Q: What chemical problem does this site pose?

A: The target is a bacterial polymer-forming cytoskeletal protein, and the site is largely beta strand. A binder must satisfy exposed backbone hydrogen-bonding groups while accommodating a mix of greasy and charged side chains.

Q: The target sequence is: MAIFNNSDRSNQDTKTDSNTTIITAGSKIKGEMNLACNLYVDGDFEGSIHSDKEINIGKHGNIKGDVHTKRLVVQGYIEGSVNASKVEIKSMGRVNGSIESSELIIEAKGIFEGNSIVKGVSPAPTASSKNIENKSKVDQIKK

The starting 65-residue minibinder is: PSPYGYSLELRRDKKGIPYLVIRKGKNVIKVWIEDDEIYLKANGNIPPEMLEEANREAKRILLPQ

Structure prediction before any mutation:
Amino acid sequence: MAIFNNSDRSNQDTKTDSNTTIITAGSKIKGEMNLACNLYVDGDFEGSIHSDKEINIGKHGNIKGDVHTKRLVVQGYIEGSVNASKVEIKSMGRVNGSIESSELIIEAKGIFEGNSIVKGVSPAPTASSKNIENKSKVDQIKK
Amino acid sequence: PSPYGYSLELRRDKKGIPYLVIRKGKNVIKVWIEDDEIYLKANGNIPPEMLEEANREAKRILLPQ
């Protein structure tokens, strides 16, 4: 019997644990998701997925298209493009395509084929597009 | 009325294509069928039972029996 008897109130907002949307195994869905919650995929989805939270592709999950999220965990298969702050490819996971992320973790036997771009890093070339930013700080307001 | 408190509406677009709208608060799922495939557009904080209901109702209402 595991009872959490925390008479001490939580000392902070502890969780952003909202709902988790689940695409079950055997499902075959096309379209567009724009979620403010976690997503777990164990079926087939084709299209675009956006989540402000975490997307987890289960072992039976197959994604074809675009994935944009904060954190992505891949135990199944993705074909297409991924944009996330953190991507973790588990030992059964496979991504074929492109990944743009601040962190990319590939566990042993995880597979990534394609291109990876690290975001949130200073641009590789210092050759600036000066004609575009020639007025970025012109009006500093006097206080 | 849904047993989970979701509203379920059957609508038709201007081309006559039927689609379902499942709604609870700000959370919306639109689902329809084209070429025997389920298409959906979901927005918000979608609990798993809402998505399952949308999928189930789409198959029940929008597919031939």
């Amino acid at each position: 019997m595991a009872i959490f008897n925390n008479s001490d109130r939580s000392n902070q907002d502890t969780k952003t644990d909202s709902n988790t949307t689940i695409i079950t195994a055997g499902s075959k869905i096309k379209g567009e998701m724009n979620l403010a919650c976690n997503l777990y995929v164990d079926g087939d989805f084709e299209g675009s997925i956006h989540s402000d939270k975490e997307i987890n592709i289960g072992k039976h999950g197959n994604i074809k298209g675009d994935v944009h999220t904060k954190r992505l965990v891949v135990q199944g298969y993705i074909e297409g493009s991924v944009n996330a702050s953190k991507v973790e490819i588990k030992s059964m996971g496979r991504v074929n395509g492109s990944i743009e992320s601040s962190e990319l973790i590939i566990e042993a036997k995880g597979i990534f084929e394609g291109n990876s771009i690290v975001k949130g890093v200073s641009p590789a070339p210092t050759a600036s597009s000066k004609n575009i930013e020639n007025k970025s700080k012109v009006d500093q307001i006097k206080k | 009325p849904s047993p989970y408190g979701y509203s379920l509406e059957l609508r038709r677009d201007k081309k006559g294509i039927p689609y379902l709208v499942i709604r609870k608060g700000k959370n919306v799922i639109k689902v329809w069928i084209e070429d025997d495939e389920i298409y959906l557009k979901a927005n918000g904080n979608i609990p798993p039972e809402m998505l399952e209901e949308a999928n189930r109702e789409a198959k029940r209402i929008l597919l031939p029996q």

How do they meet?

A: The binder's fourth strand pairs with the backbone of target K30, E32 and N34, while the following loop and helix reach target N19 through I23. All structures and binding outcomes here come from computation, with none measured. Each variant is built on, and compared with, the best so far, called the working design.

Q: What happens with E37F and L51F together in the binder?

A: E37, on the pairing strand, forms a salt bridge with target K30, and L51, in the helix, rests against target I23 and M33. The pair is predicted to impair binding severely and is dropped. No reliable bound arrangement emerges. Losing the charge pair or crowding the helix with a ring could each be responsible.

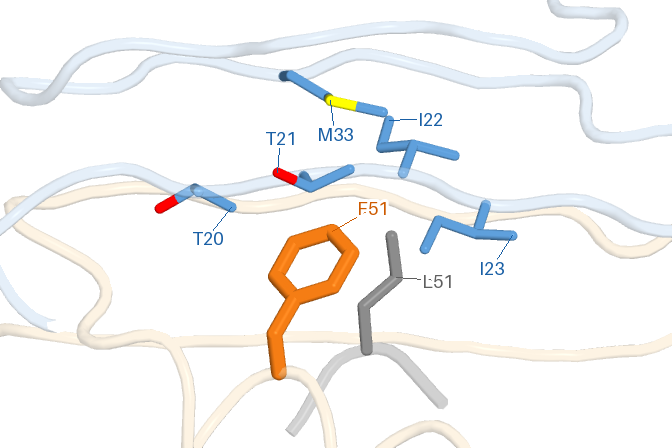
L51F is shown near target T20, T21, I22, I23 and M33, with the old side chain gray, the new one orange and target residues blue. These views use one predicted model apiece and draw its polar contacts as dashes; the description keeps to bonds found in a majority of the models.

Q: And N43Q?

A: N43, on the pairing strand, only grazes target N34. The change is predicted to improve binding, so this becomes the working design. The longer glutamine still just grazes N34, and binder L51 loses its contact with target M33, so the contacts do not explain the gain.

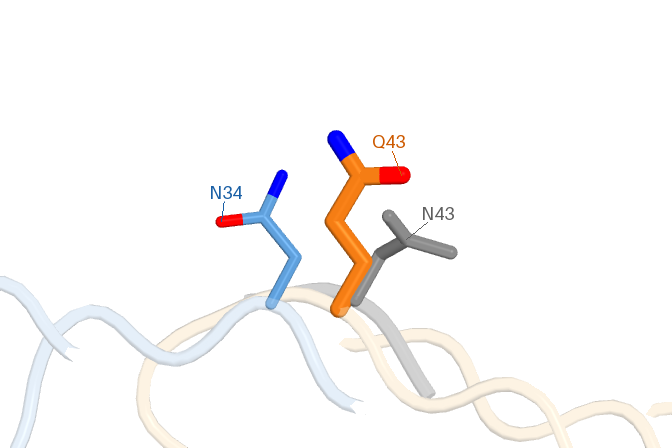
N43Q is shown beside target N34.

Q: What about P48K, in the helix?

A: P48 lies against target I22. This variant ranks lower and is set aside. Lysine keeps that contact and adds a salt bridge to target D13, but the binder shifts and its N45 loses hydrogen bonds to target N19. Proline's rigidity may help position the preceding loop, and the new charge pair apparently cannot compensate.

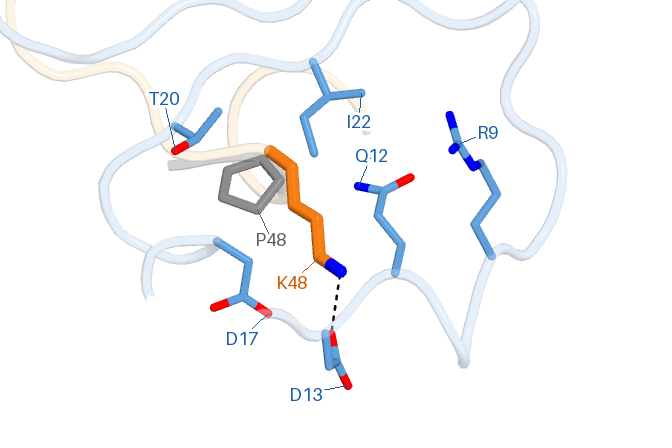
P48K is shown with target R9, Q12, D13, D17, T20 and I22, with the old binder laid onto the new pose.

Q: How do K41R and N55L fare together?

A: K41, on the pairing strand, lies against target E32 and forms a salt bridge with it. N55, in the helix, brushes target I29. The pair is predicted to boost binding greatly, and both changes enter the working design. Arginine keeps the salt bridge, while leucine settles against I29. Replacing a polar amide beside a hydrophobic residue plausibly helps, though this variant alone cannot divide the credit.

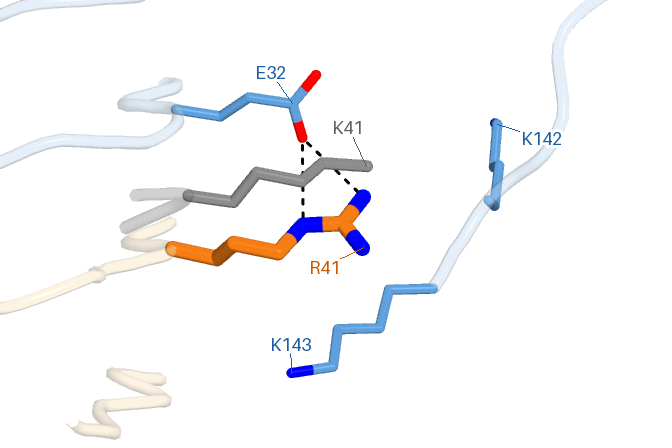
K41R is shown with target E32, K142 and K143.

Q: What does A42K do?

A: A42 makes backbone hydrogen bonds with target E32 and N34. The variant is expected to be a far weaker binder, so alanine stays. The complex cannot be modelled with confidence. This side chain probably faces the hydrophobic surface around target M33, where a long, charged lysine would be hard to bury.

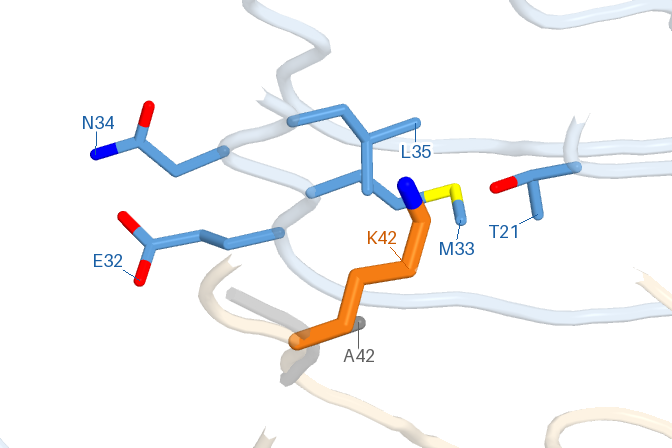
A42K is shown near target T21, E32, M33, N34 and L35, with the variant laid onto the earlier design's pose.

Q: And trimming I38 with I38V?

A: I38 hydrogen-bonds through its backbone to target K30. The predicted effect is neutral, and the working design keeps isoleucine. Valine makes the same bond. Both are beta-branched residues suited to strands, so the extra carbon seems to matter little.

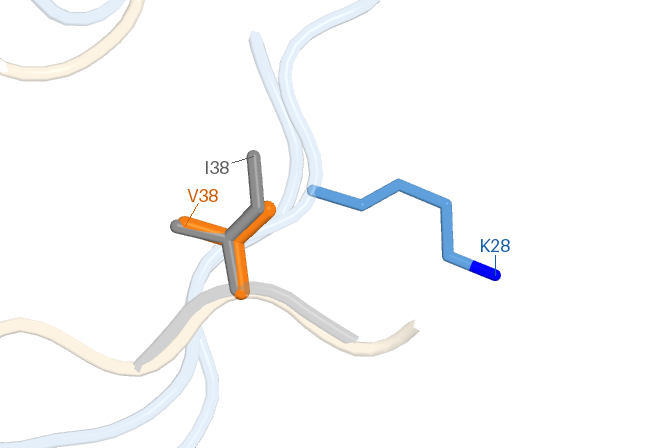
I38V is shown near target K28.

Q: What follows from N45P with E52Q?

A: N45, in the loop, lies against target N19 and hydrogen-bonds with it and with the backbone of target D17. E52, in the helix, barely reaches target T24. The predicted effect is strongly negative, and neither change is kept. There is no trustworthy docked structure. Proline lacks both the side-chain amide and the backbone NH, making it the likelier cause, but the changes are not separated.

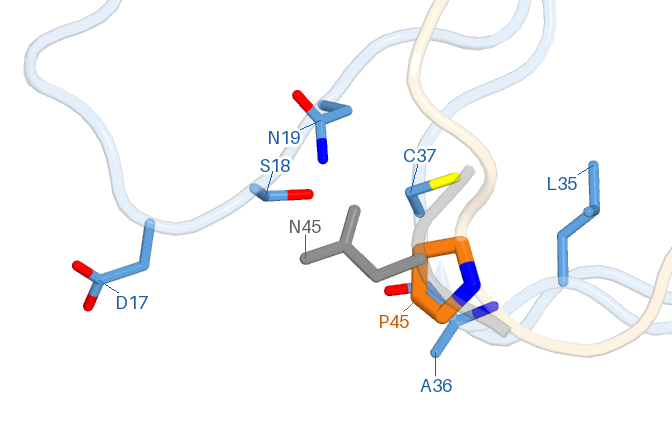
N45P is shown near target D17, S18, N19, L35, A36 and C37, with the variant laid onto the earlier design's pose.

Q: How about I17K with G44A?

A: I17, on the binder's second strand, has no lasting target contact. G44, just past the pairing strand, makes backbone hydrogen bonds to target N34 and A36. Together the changes are predicted to diminish binding sharply and are discarded. The binder's placement becomes uncertain. Alanine may crowd the turn or resist a backbone shape that glycine allows, although lysine could also disturb the binder's fold.

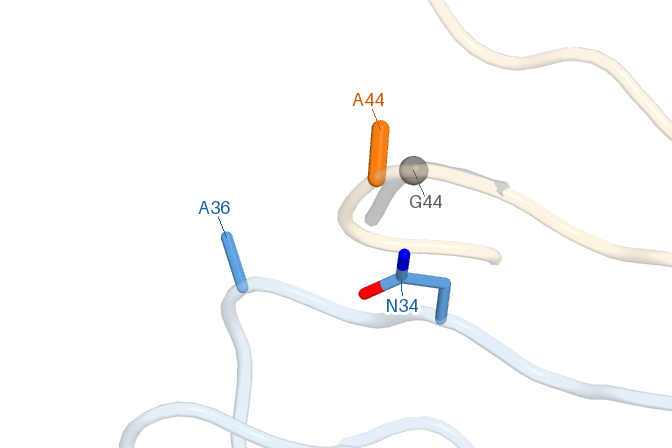
G44A is shown beside target N34 and A36.

Q: What if R41K restores the original lysine?

A: R41 forms a salt bridge with target E32. The variant ranks about level, so arginine remains. Lysine lies against E32 without a clear salt bridge. Since this reversal costs so little, N55L probably supplied most of the gain when those changes came together.

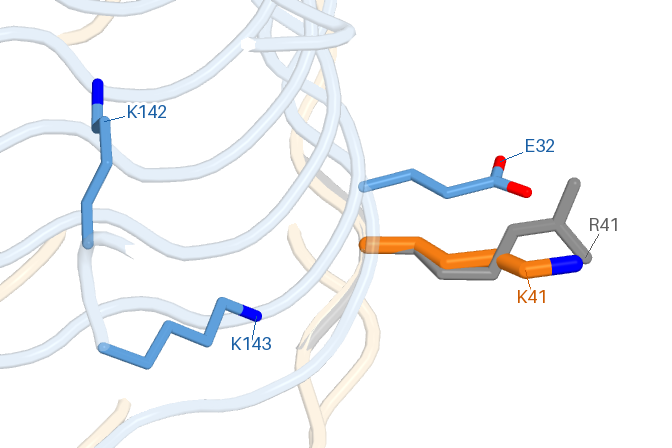
R41K is shown with target E32, K142 and K143.

Q: And Y39F with R41F?

A: Along the pairing strand, Y39 rests on target K30, and R41 pairs with the charge of target E32. Predicted binding is essentially unchanged, and neither is adopted. The phenylalanines lie against K30 and E32 respectively, presumably covering their hydrocarbon portions. Neither the tyrosine hydroxyl nor this salt bridge appears essential.

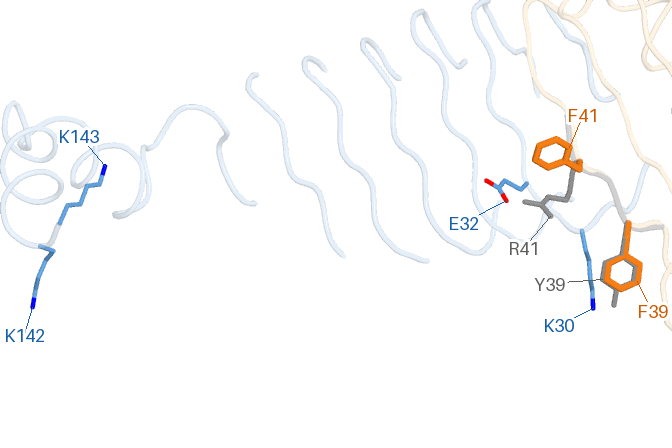
R41F and Y39F are shown with target K30, E32, K142 and K143.

Q: What does E52D do in the helix?

A: E52 makes only glancing contact with target T24. The variant is expected to bind about equally well, and glutamate stays. The shorter aspartate has no consistent target contact, suggesting that the touch on T24 contributes little.

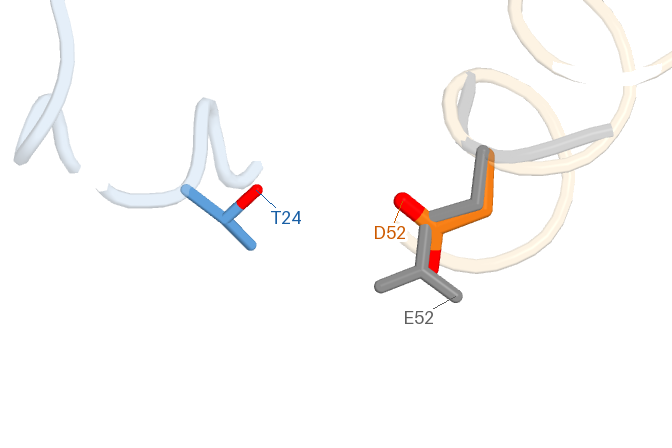
E52D is shown near target T24.

Q: And I17S?

A: I17 makes no persistent contact with the target. The predicted effect is negligible, so the working design stands. Serine makes none either. This position evidently does not need a hydrophobic residue, which points toward G44A in the earlier pair, though serine cannot tell us how lysine behaves.

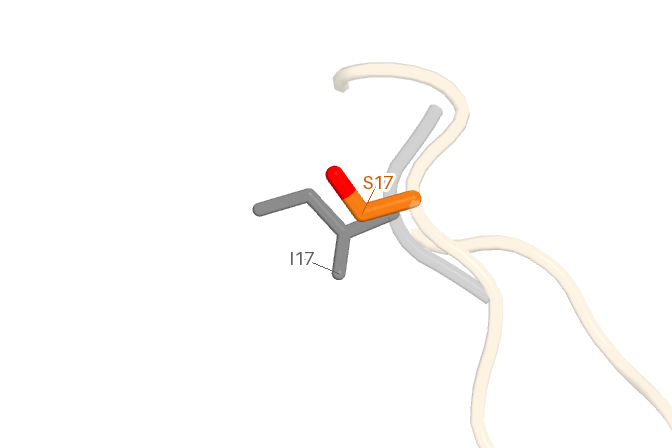
I17S is shown with the old binder laid onto the new pose and no target residue close enough to draw.

Q: What about Y4F with D13N?

A: Binder Y4, in an early loop, and binder D13, on the first strand, both lack regular target contacts. This variant ranks about the same and is not carried forward. The replacements also stay out of the interface, which likely explains why removing a hydroxyl and a charge matters so little.

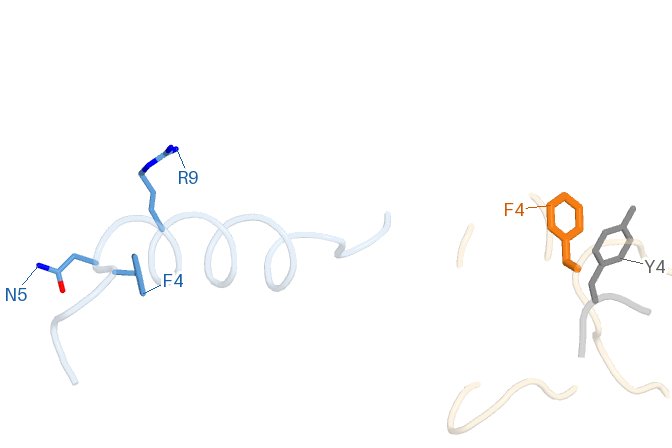
Binder change Y4F is shown with target F4, N5 and R9.

Q: How does P47A fare?

A: P47, in the loop before the helix, sits against target N19. The change is predicted to leave binding much as it was, and proline is retained. Alanine only skims N19, so neither the ring nor its fuller contact seems necessary.

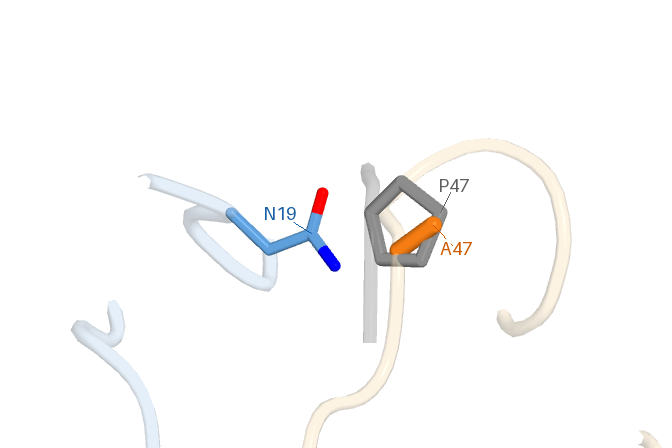
P47A is shown beside target N19.

Q: And Y4V with L40Q?

A: Binder Y4 has no stable target contact. L40, on the pairing strand, nestles against target I29 and M33 and makes backbone bonds with target K30 and E32. The variant is expected to be a much weaker binder and is dropped. Glutamine keeps those bonds and the I29 contact, and adds a hydrogen bond to the E32 backbone, but loses M33. Binder I38 now touches I29, while V4 remains uninvolved. A polar amide in this greasy patch is the likely cost, though Y4V is not tested alone.

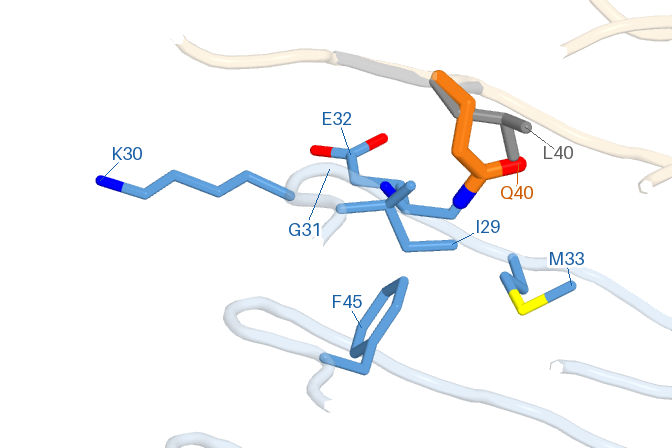
L40Q is shown with target I29, K30, G31, E32, M33 and F45.

Q: What happens with L51E?

A: In the working design, L51 leans from the helix onto target T21. The change is predicted to impair binding heavily, so leucine stays. Glutamate makes only faint contact with target T21, I22, I23, I29 and M33. These mostly hydrophobic neighbors offer no countercharge, so stripping water from the carboxylate is probably costly.

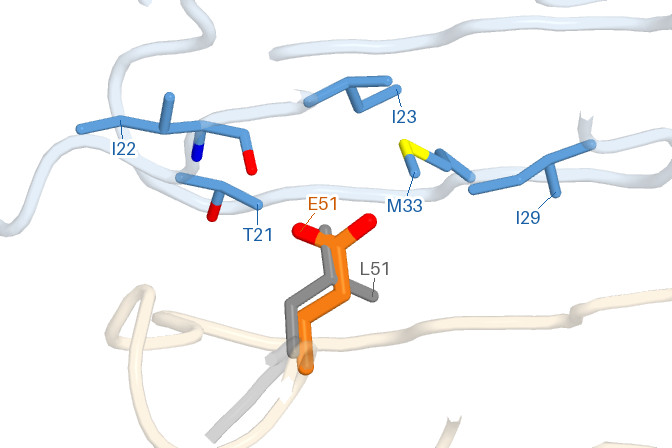
L51E is shown with target T21, I22, I23, I29 and M33.

Q: And A42V?

A: A42 pairs through its backbone with target E32 and N34. The variant ranks about even, and alanine is kept. Valine preserves the pairing and adds contact with target M33, without a clear benefit. A modest nonpolar side chain apparently fits, suggesting that lysine's problem here is its length, its charge or both.

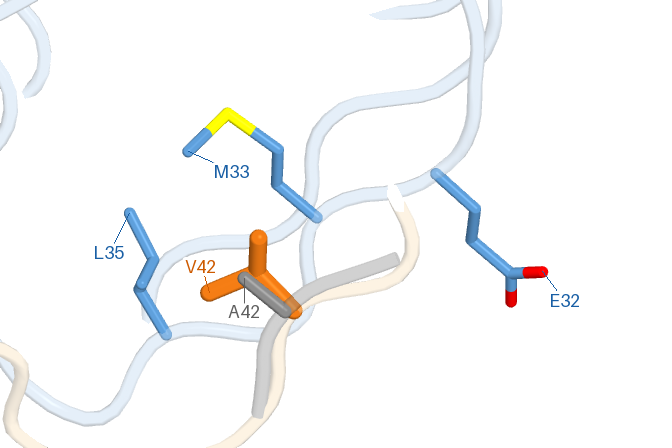
A42V is shown with target E32, M33 and L35, with the old binder laid onto the new pose.

Q: Which design comes out best overall?

A: The one carrying K41R, N43Q and N55L. It ranks far higher than the start, and its interface is predicted with confidence.

Its sequence is: PSPYGYSLELRRDKKGIPYLVIRKGKNVIKVWIEDDEIYLRAQGNIPPEMLEEALREAKRILLPQ

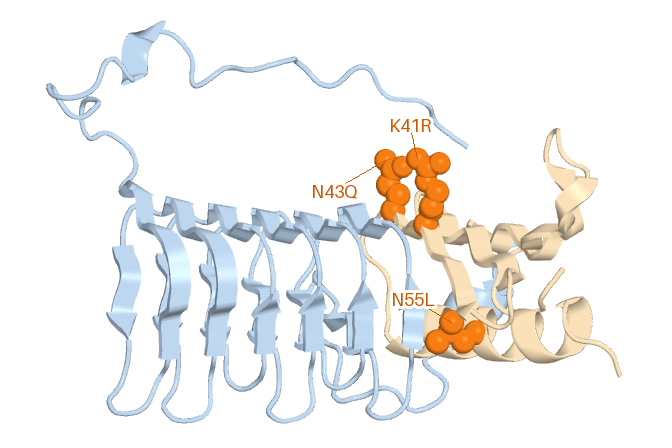
The whole final complex is shown with the target pale blue, the binder pale orange and side chains that differ from the start as orange spheres.

Q: What does this target want from a binder?

A: The predictions favor a strand whose backbone, at binder positions 38, 40 and 42, pairs with target K30, E32 and N34, with hydrophobic side chains alongside. That means L40 against target I29 and M33, L51 by target T21, L55 against target I29, and alanine or valine at 42.

In the binder's loop, they favor keeping G44 for backbone bonds to target N34 and A36, and N45 for hydrogen bonds to target D17 and N19. E37, opposite target K30, is also worth keeping, though evidence for these three comes from paired changes. I46 contacts target T21 and L35 but is never varied. Proline is preferred over lysine at 48, and glutamine over asparagine at 43, the latter for unclear reasons.

Binder positions 38, 39, 41, 47 and 52 allow some latitude. The predictions argue against charge at 42 or 51 and, less directly, a polar residue at 40 or proline at 45. An added salt bridge or hydrogen bond is not favored when it comes at the expense of the loop's contacts or the hydrophobic patch.